FliJ is a flagellar protein, here from Butyrivibrio, and the sequence shown may be one domain of it. The site is a long, mostly helical surface that combines residues near the N-terminus with a stretch toward the C-terminus, mixing aromatic and aliphatic side chains with charged ones.

Target sequence: MAKFVYRLQNILNIKNKIENQAKSAYAEAMGRLRKVQSELEILIARKKSLEDDYRRLATGILSPISLKEAKNAMDYNKEEIKDKLLELRVAEKNLDVAKTKLNEAVKDRKIHEKLREHSFEEFLAELSAQEKKEIDEIVSYRFTADSEKDIKEN

The starting design is a 92-residue minibinder that lays two helices along this surface.

Starting sequence: MQEIVDALDDILLVLYLMMAKVFRKIEDLKDEAREIMRENPKPTEEAVERLDEIKEELKKLYKEFRKLIKLGMKVMKKYEKYEKMLEEEESS

The two are predicted to dock like this:
């Protein structure tokens, strides 16, 4: 029994390490998302500044060279925003992946903790009640106050 | 005799890992069912169909889990029996 208990403790230690790695990866992904969001906010603020500058140039003494340079700056800024929006989408996806992995690691560690803490007899004794509770929640879902008109199979 | 004890320990570890996997599948389905209900406060035909599928899969997984736990109890009893026999040999 000591060997088996030791092997279970080693498994739990590994699950704790995996959870900690997932926490770090999630924090990194969150920080990267916030950085991209901040960079996008800067580019949007620059867009407004460039638009205001263009309007000022268009209402004063007309210089074709100055208007062309302002338009080119606006076009470049537009491309930067487009690229940053793509980067934002990637960062959001990476955060979602990291969050999913963290949730999986937390769940896995808790499962191994619970299996280590309870005897097999204790688990077996409680499983019927747990199953009934979950099944009853699913069955009762269709009978909400507003459901009768929308649920009927045609 | 030590070889028998080592084999029972390995079998018990395999059963434990199988139990952990089944337990994980049950928890994943419970979470999916709760998310469906939260996202669809008023029942829809699609939500009811998915929840019925989840219900049937949960029934299968709980049956499998009970089977694994009962087998684990049998293996544990044999493991303790042979460990006691080894201890009696050492204390003569």
């Amino acid at each position: 029994m000591a060997k088996f208990v030791y092997r279970l403790q080693n498994i739990l230690n590994i699950k704790n390490k995996i959870e900690n790695q997932a926490k770090s990866a999630y924090a990194e992904a969150m920080g990267r998302l916030r950085k991209v969001q901040s960079e996008l906010e800067i580019l949007i603020a620059r867009k407004k500044s460039l638009e205001d500058d263009y309007r000022r140039l268009a209402t004063g003494i007309l210089s074709p060279i100055s208007l062309k340079e302002a338009k080119n700056a606006m076009d470049y800024n537009k491309e930067e925003i487009k690229d940053k929006l793509l980067e934002l989408r990637v960062a959001e996806k990476n955060l979602d992946v990291a969050k999913t992995k963290l949730n999986e690691a937390v769940k896995d560690r808790k499962i191994h903790e619970k299996l280590r803490e309870h005897s097999f007899e204790e688990f077996l004794a409680e499983l019927s009640a747990q199953e009934k509770k979950e099944i009853d929640e699913i069955v009762s879902y269709r009978f909400t106050a507003d459901s009768e008109k929308d649920i009927k199979e045609n | 005799m030590q070889e028998i004890v080592d084999a029972l320990d390995d079998i018990l570890l395999v059963l434990y890992l199988m139990m952990a996997k089944v337990f994980r599948k049950i928890e994943d389905l419970k979470d999916e069912a709760r998310e469906i209900m939260r996202e669809n406060p008023k029942p829809t035909e699609e939500a009811v169909e998915r929840l019925d599928e989840i219900k049937e899969e949960l029934k299968k997984l709980y049956k499998e889990f009970r089977k694994l736990i009962k087998l684990g109890m049998k293996v544990m009893k044999k493991y303790e029996k042979y460990e006691k026999m080894l201890e009696e040999e050492e204390s003569s």

Every structure and outcome here reflects a computational view of the interface rather than a laboratory measurement. Each trial alters the parent, meaning the best binder so far, and is compared with it.

## Trial 1: Position 83

Glu83→Gln leaves predicted affinity about the same. Near the end of the binder's second helix, the glutamate rests against target Met1 and hydrogen-bonds to its backbone, whereas glutamine only grazes it. This bond at the tip of the target appears dispensable. The parent is kept.

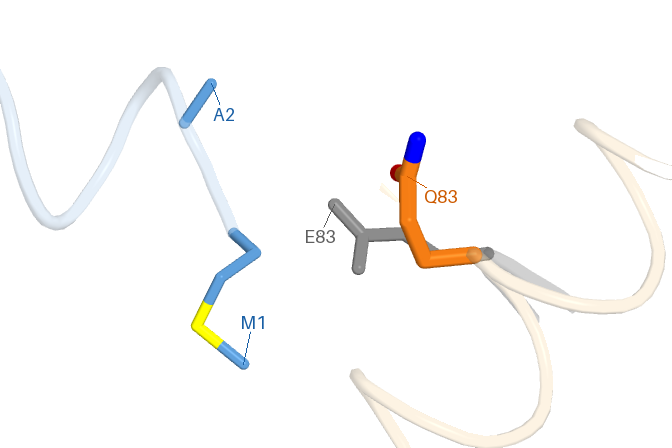
Glu83→Gln beside target Met1 and Ala2, with the old side chain in gray, the new in orange and target residues in blue. Each close-up shows one of several predicted models, with close polar atoms joined by dashes; the text follows the consensus of the predictions, so the two can differ.

## Trial 2: Aspartate at 13

With Leu13→Asp, predicted affinity is lower. The leucine, in the first helix, lies against target Arg7. Aspartate forms a salt bridge with that arginine, but binder Asp9 loses its packing against target Phe4. The ion pair probably does not repay the loss of nonpolar surface, and Leu13 stays.

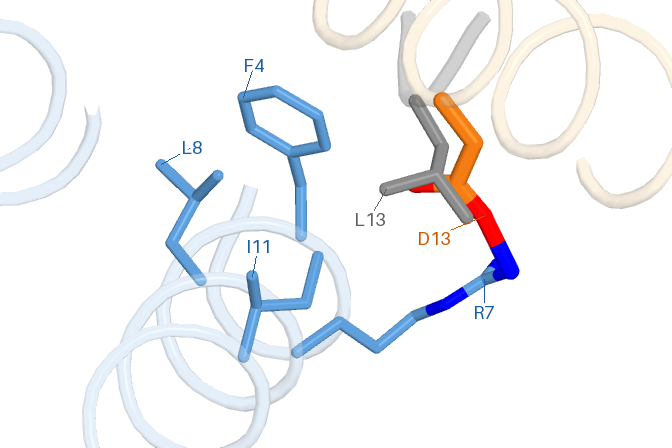
Leu13→Asp among target Phe4, Arg7, Leu8 and Ile11.

## Trial 3: Position 24

Arg24→Ile makes little difference to predicted affinity. Arginine reaches from the first helix to target Glu104, Lys107 and Ile111, bringing its charge close to the lysine's. Isoleucine meets target Asp108 instead. Relief from repulsion may offset the lost packing; the change is not adopted.

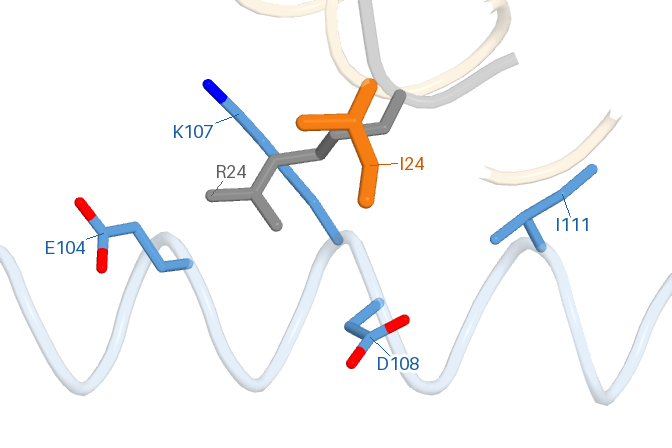
Arg24→Ile with target Glu104, Lys107, Asp108 and Ile111.

## Trial 4: Positions 9, 23, 43 and 55

Together, Asp9→Gln, Phe23→Tyr, Pro43→Ala and Lys55→Arg leave predicted affinity essentially level. Gln9 gives up the salt bridge to target Arg7 and the hydrogen bond to the Phe4 backbone. Tyr23 gains a hydrogen bond to target Lys114 but leaves Leu115, while Ala43 and Arg55 lose target Thr144 and Ile138, respectively. The effects may cancel or each be small. None is carried forward.

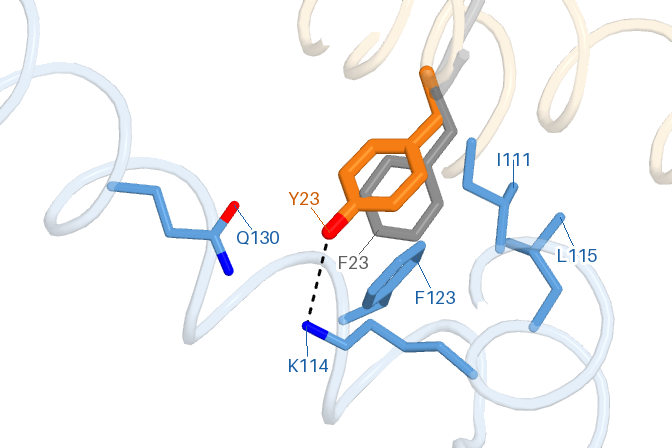
Phe23→Tyr near target Ile111, Lys114, Leu115 and Phe123.

## Trial 5: Glutamine at 13

Leu13→Gln gives much lower predicted affinity. Glutamine still lies against target Arg7, but binder Asp9 loses both its packing and its hydrogen bond with target Phe4. Both polar replacements disturb this neighbor, suggesting that the leucine, which is retained, helps seat the helix. The contacts do not clearly explain the size of the drop.

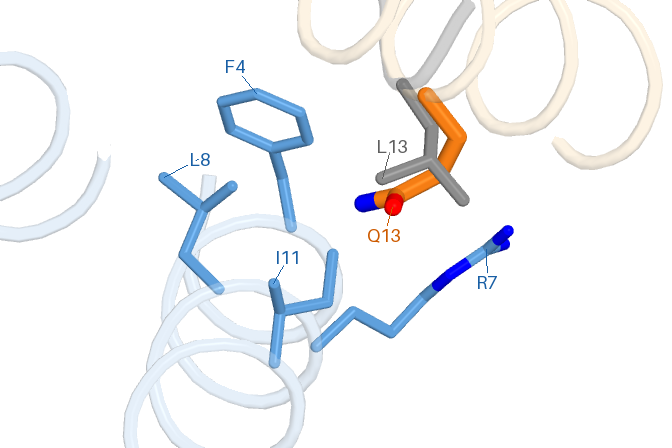
Leu13→Gln beside target Phe4, Arg7, Leu8 and Ile11.

## Trial 6: Position 45

After Glu45→Lys, predicted affinity is about unchanged. Neither side chain, near the start of the second helix, makes a lasting contact with the target, which probably explains why reversing the charge matters so little. The parent stands.

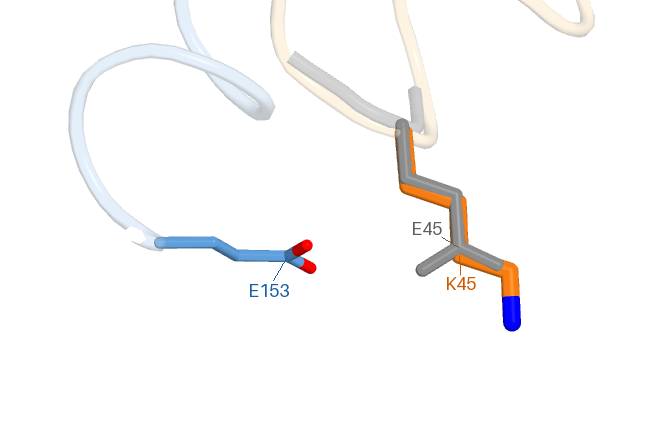
Glu45→Lys shown with target Glu153.

## Trial 7: Position 16

For Tyr16→Phe, predicted affinity is lower. From the first helix, tyrosine nestles among target Phe4, Leu8, Ile11, His112 and Leu115 and hydrogen-bonds to His112. Without the hydroxyl, the ring loses that bond and its contact with Ile11 and His112. In this parent, the hydroxyl seems to position the ring between two target segments distant in sequence. Tyr16 remains.

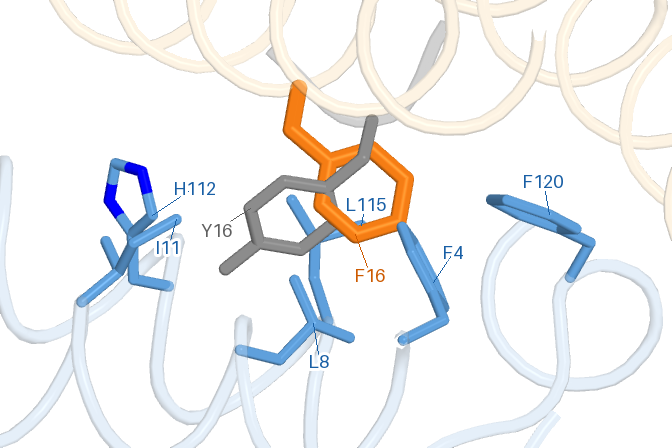
Tyr16→Phe among target Phe4, Leu8, Ile11, His112 and Leu115.

## Trial 8: Position 37

Met37→Arg gives higher predicted affinity. Late in the first helix, methionine touches target Ile138 and Tyr141. Arginine keeps the Tyr141 contact and exchanges Ile138 for a salt bridge with target Glu137. Its long chain and charged tip plausibly suit an aromatic ring beside an acid, even though binder Lys30 loses its bridge to target Glu134. This design becomes the parent.

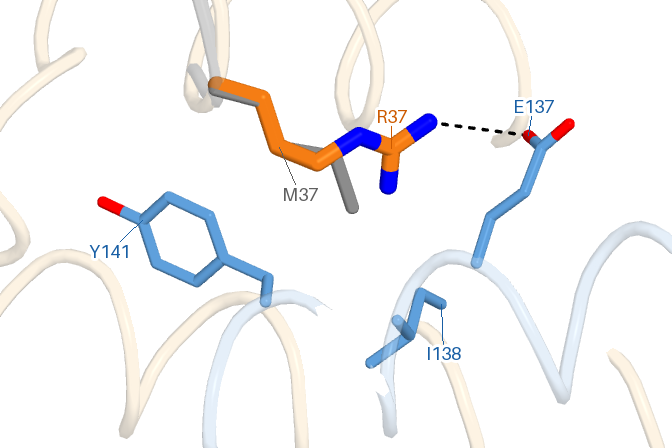
Met37→Arg with target Glu137, Ile138 and Tyr141.

## Trial 9: Positions 20, 23, 37 and 48

When Ala20→Glu, Phe23→Glu, Arg37→Ile and Val48→Asp are combined, predicted affinity is lower. The binder shifts on the target. Glu20 finds no stable partner, and Glu23 abandons the phenylalanine's place against target Ile111, Lys114, Leu115 and Phe123. Ile37 cannot bridge to target Glu137, and Asp48 trades packing for a backbone hydrogen bond with target Arg142. Acids facing a largely nonpolar patch are a likely cost, though no change is isolated. All are discarded.

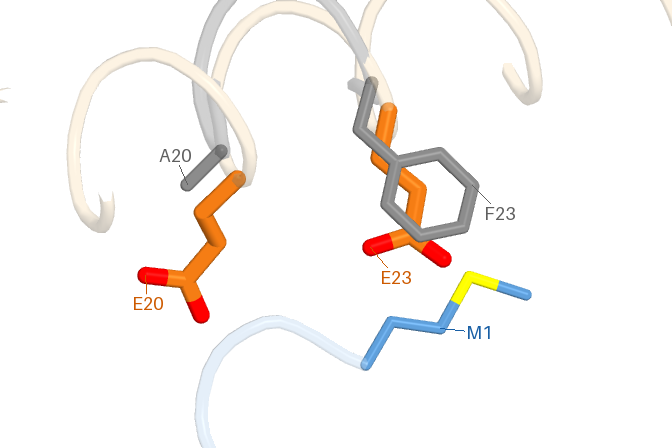
Phe23→Glu and Ala20→Glu with target Met1, the old binder superimposed on the new pose.

## Trial 10: Positions 23, 27 and 30

With Phe23→Tyr, Glu27→Trp and Lys30→Ser, predicted affinity is higher. Midway along the first helix, Glu27 touches only target Ile111, whereas tryptophan also covers Lys107 and Lys110, whose hydrocarbon stems suit a broad ring. Tyr23 retains target Ile111 and Phe123. Ser30 replaces packing with a hydrogen bond to target Glu134, and binder Tyr62 gains bonds to target Gln130 and Glu134. Added coverage and this polar network may both contribute. All three changes enter the parent.

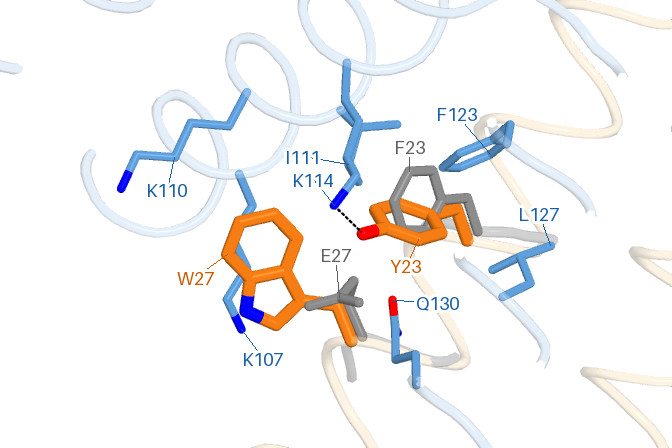
Phe23→Tyr and Glu27→Trp near target Lys107, Lys110, Ile111 and Phe123.

## Trial 11: Positions 59, 69, 80 and 83

Lys59→Thr, Ile69→Val, Glu80→Val and Glu83→Asp yield lower predicted affinity. Each shortens a side chain on the second helix. Position 59 remains marginal, and Val69 still meets target Phe120 and Leu124, but Val80 and Asp83 scarcely reach target Met1. Since losing the bond from position 83 is tolerated in trial 1, thinner packing at 69 or 80 may matter more. The set is dropped.

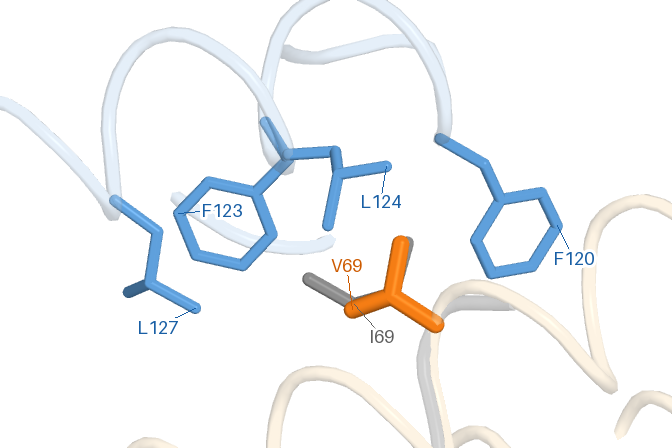
Ile69→Val beside target Phe120, Phe123, Leu124 and Leu127.

## Trial 12: Positions 6, 51, 59 and 62

Asp6→Phe, Leu51→Val, Lys59→Arg and Tyr62→Ala leave predicted affinity close to the parent's. Phe6 forfeits the salt bridge to target Lys3, Val51 keeps the leucine's partners, and Arg59 has no lasting contact. Ala62 retains only target Leu127, losing the hydrogen bonds to Gln130 and Glu134. New packing by binder Leu13, Tyr16 and Met19 may compensate, so the polar network looks replaceable. The parent is retained.

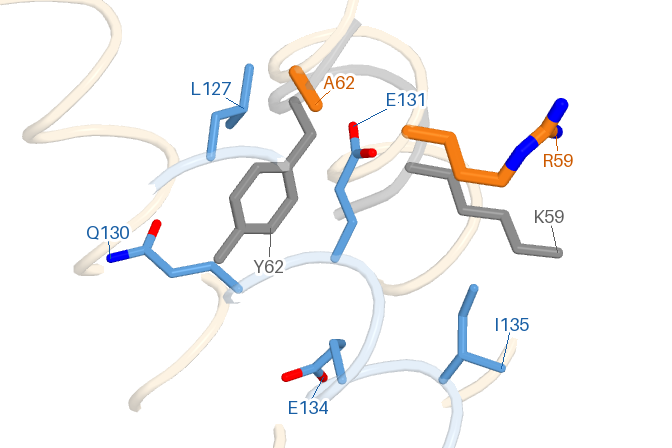
Tyr62→Ala and Lys59→Arg with target Leu127, Gln130, Glu131, Glu134 and Ile135.

## Trial 13: Positions 12, 19, 52 and 55

Following Leu12→Ile, Met19→Ile, Asp52→Glu and Lys55→Arg, predicted affinity is higher. Ile12 stays on target Phe4, and Ile19 keeps target Phe120 while leaving Leu115. The longer Glu52 adds packing to its salt bridge with target Arg142. Arg55 holds target Ile135 and Ile138, although its charge nears Arg142.

Elsewhere, binder Leu13, Tyr16 and Met76 gain target Leu8, Phe120 and Phe4, respectively, while Tyr16 leaves target His112 and Asp9 loses its bridge to target Arg7. A closer nonpolar fit may explain the gain, which belongs to the group. All four are carried forward.

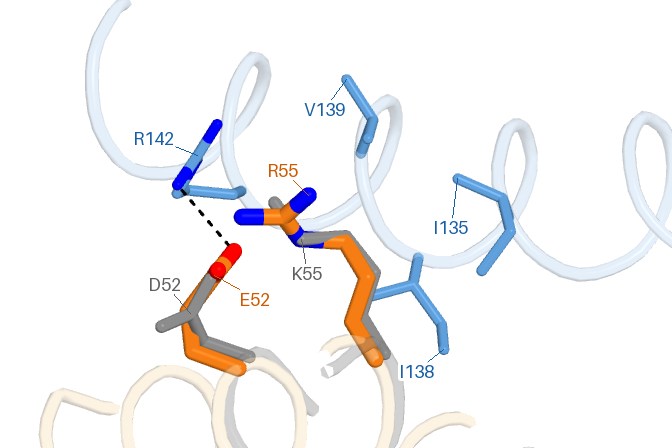
Lys55→Arg and Asp52→Glu near target Ile135, Ile138, Val139 and Arg142.

## Trial 14: Positions 9, 28 and 43

Asp9→Tyr, Asp28→Gln and Pro43→Phe lower the predicted affinity. Tyr9 still touches target Phe4 but lacks the aspartate's hydrogen bonds to the Lys3 and Phe4 backbone. Gln28 gives up a salt bridge to target Lys107, and Phe43, in the loop, keeps only target Tyr141. Binder Asp6 and Asp10 also lose their bridges, so the cost may be cumulative. The parent stays.

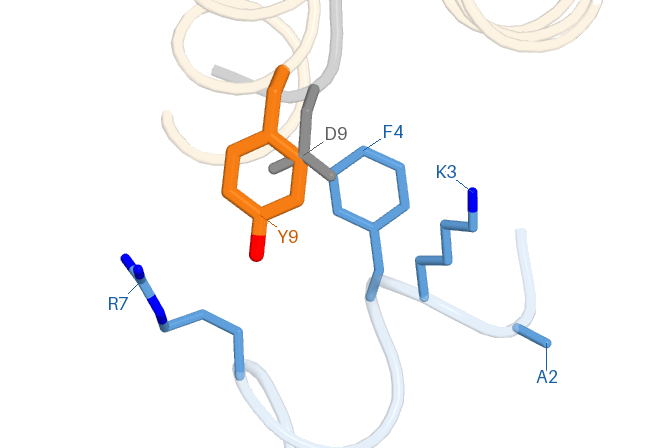
Asp9→Tyr beside target Ala2, Lys3, Phe4 and Arg7.

## Trial 15: Position 20

With Ala20→Lys, predicted affinity is far lower. Alanine, on the first helix, just brushes target Ile111, His112 and Leu115. Lysine presses against them and forms a salt bridge with target Asp108, but the bridges from binder Arg24 to Asp108 and from binder Glu52 to target Arg142 disappear. The space probably suits a small residue better than a long, charged one, which also fits trial 9. Ala20 is kept.

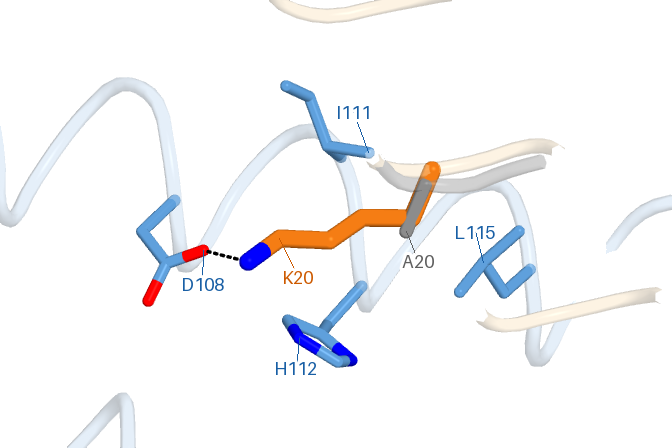
Ala20→Lys among target Asp108, Ile111, His112 and Leu115.

## Trial 16: Positions 40, 65 and 72

The combination of Asn40→Gln, Phe65→Met and Gly72→Asn has lower predicted affinity. Gln40 preserves the loop's backbone bond with target Tyr141, Met65 keeps target Phe123 and Leu127, and Asn72 meets target Phe120 more fully than glycine does. These contacts do not explain the decline, although binder Tyr16 also moves from target Phe4 and Phe120 toward His112. The changes are set aside.

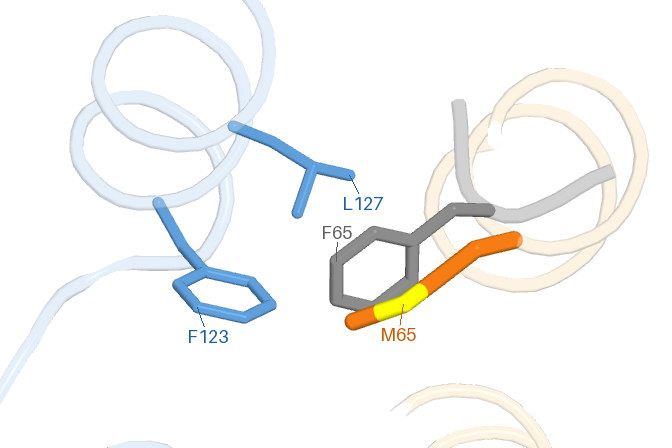
Phe65→Met with target Phe123 and Leu127.

## Trial 17: Position 66

Arg66→His hardly alters predicted affinity. Arginine, on the second helix, lies against target Leu124 and pairs with Glu131; histidine touches target Leu127 instead. The bridge seems expendable here, perhaps offset by the restored one between binder Asp9 and target Arg7. The parent keeps Arg66.

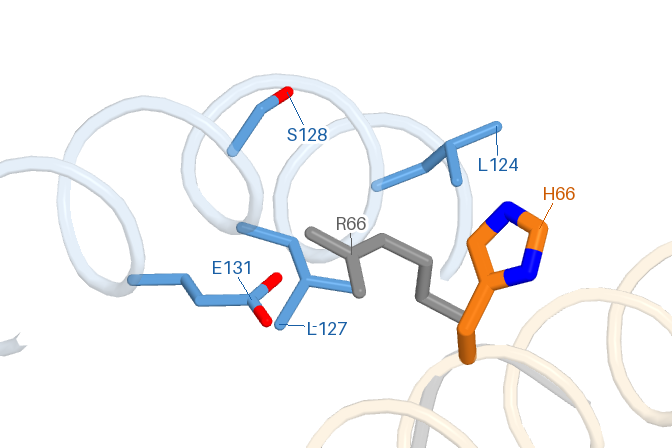
Arg66→His near target Leu124, Leu127, Ser128 and Glu131.

## Trial 18: Positions 27, 62 and 69

After Trp27→Met, Tyr62→Leu and Ile69→Met, predicted affinity is lower. Met27 no longer reaches target Lys110, and Leu62 cannot hydrogen-bond to target Gln130 or Glu134, while Met69 keeps the isoleucine's partners. Because removing Tyr62 is tolerated in trial 12, the lost tryptophan or an altered fit at 69 may contribute, but neither is tested alone. None is adopted.

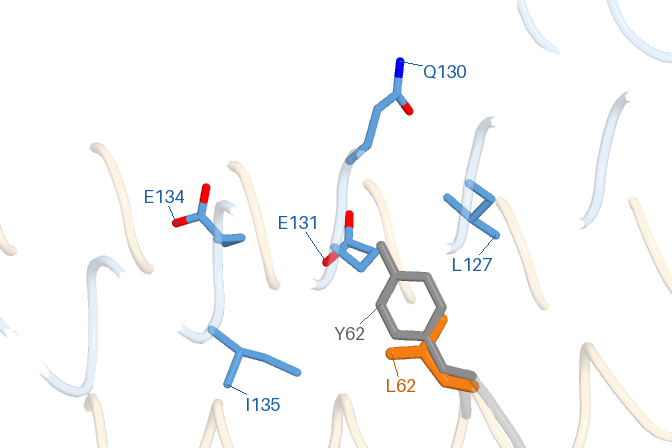
Tyr62→Leu beside target Leu127, Gln130, Glu131 and Glu134.

## The resulting design

The best design is that of trial 13, with predicted affinity far higher than at the start and a confidently modelled interface. It carries Leu12→Ile, Met19→Ile, Phe23→Tyr, Glu27→Trp, Lys30→Ser, Met37→Arg, Asp52→Glu and Lys55→Arg.

Final sequence: MQEIVDALDDIILVLYLMIAKVYRKIWDLSDEAREIRRENPKPTEEAVERLEEIREELKKLYKEFRKLIKLGMKVMKKYEKYEKMLEEEESS

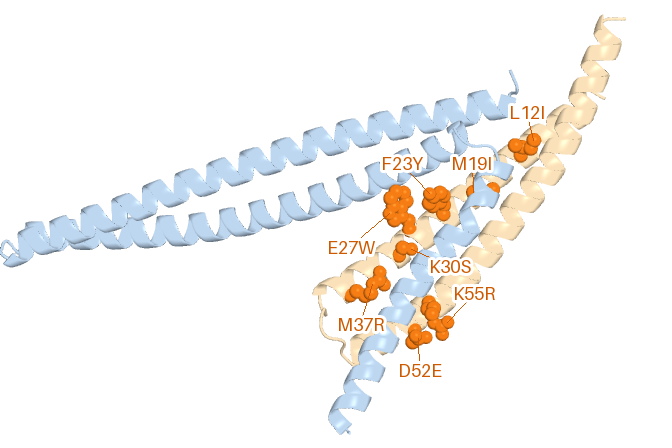
The whole final complex, with the target in pale blue, the binder in pale orange and side chains that differ from the start as orange spheres.

## What the target asks of a binder

The predictions favor a continuous nonpolar face against target Phe4, Leu8, Ile111, Leu115, Phe120, Phe123, Leu124 and Leu127. Single changes give the clearest evidence for leucine at binder position 13, tyrosine at 16 and a small residue at 20. Hydrophobic or aromatic side chains at 12, 19, 23, 65, 69, 73 and 76 complete the modelled face.

Beyond it, the predictions favor side chains that pack while meeting a charged partner, most clearly Arg37 against target Glu137 and Tyr141. Trp27 over the target's lysines, Ser30 at target Glu134 and Glu52 at target Arg142 have support only from grouped changes, as do the aspartates at binder positions 9 and 28.

The changes to avoid are polar residues at 13, loss of the hydroxyl at 16, long charged residues at 20 and, probably, an acid at 23. At both 13 and 20, a new salt bridge accompanies lower predicted affinity, which suggests that charge pairing helps on this target only where the side chain also fits its surroundings.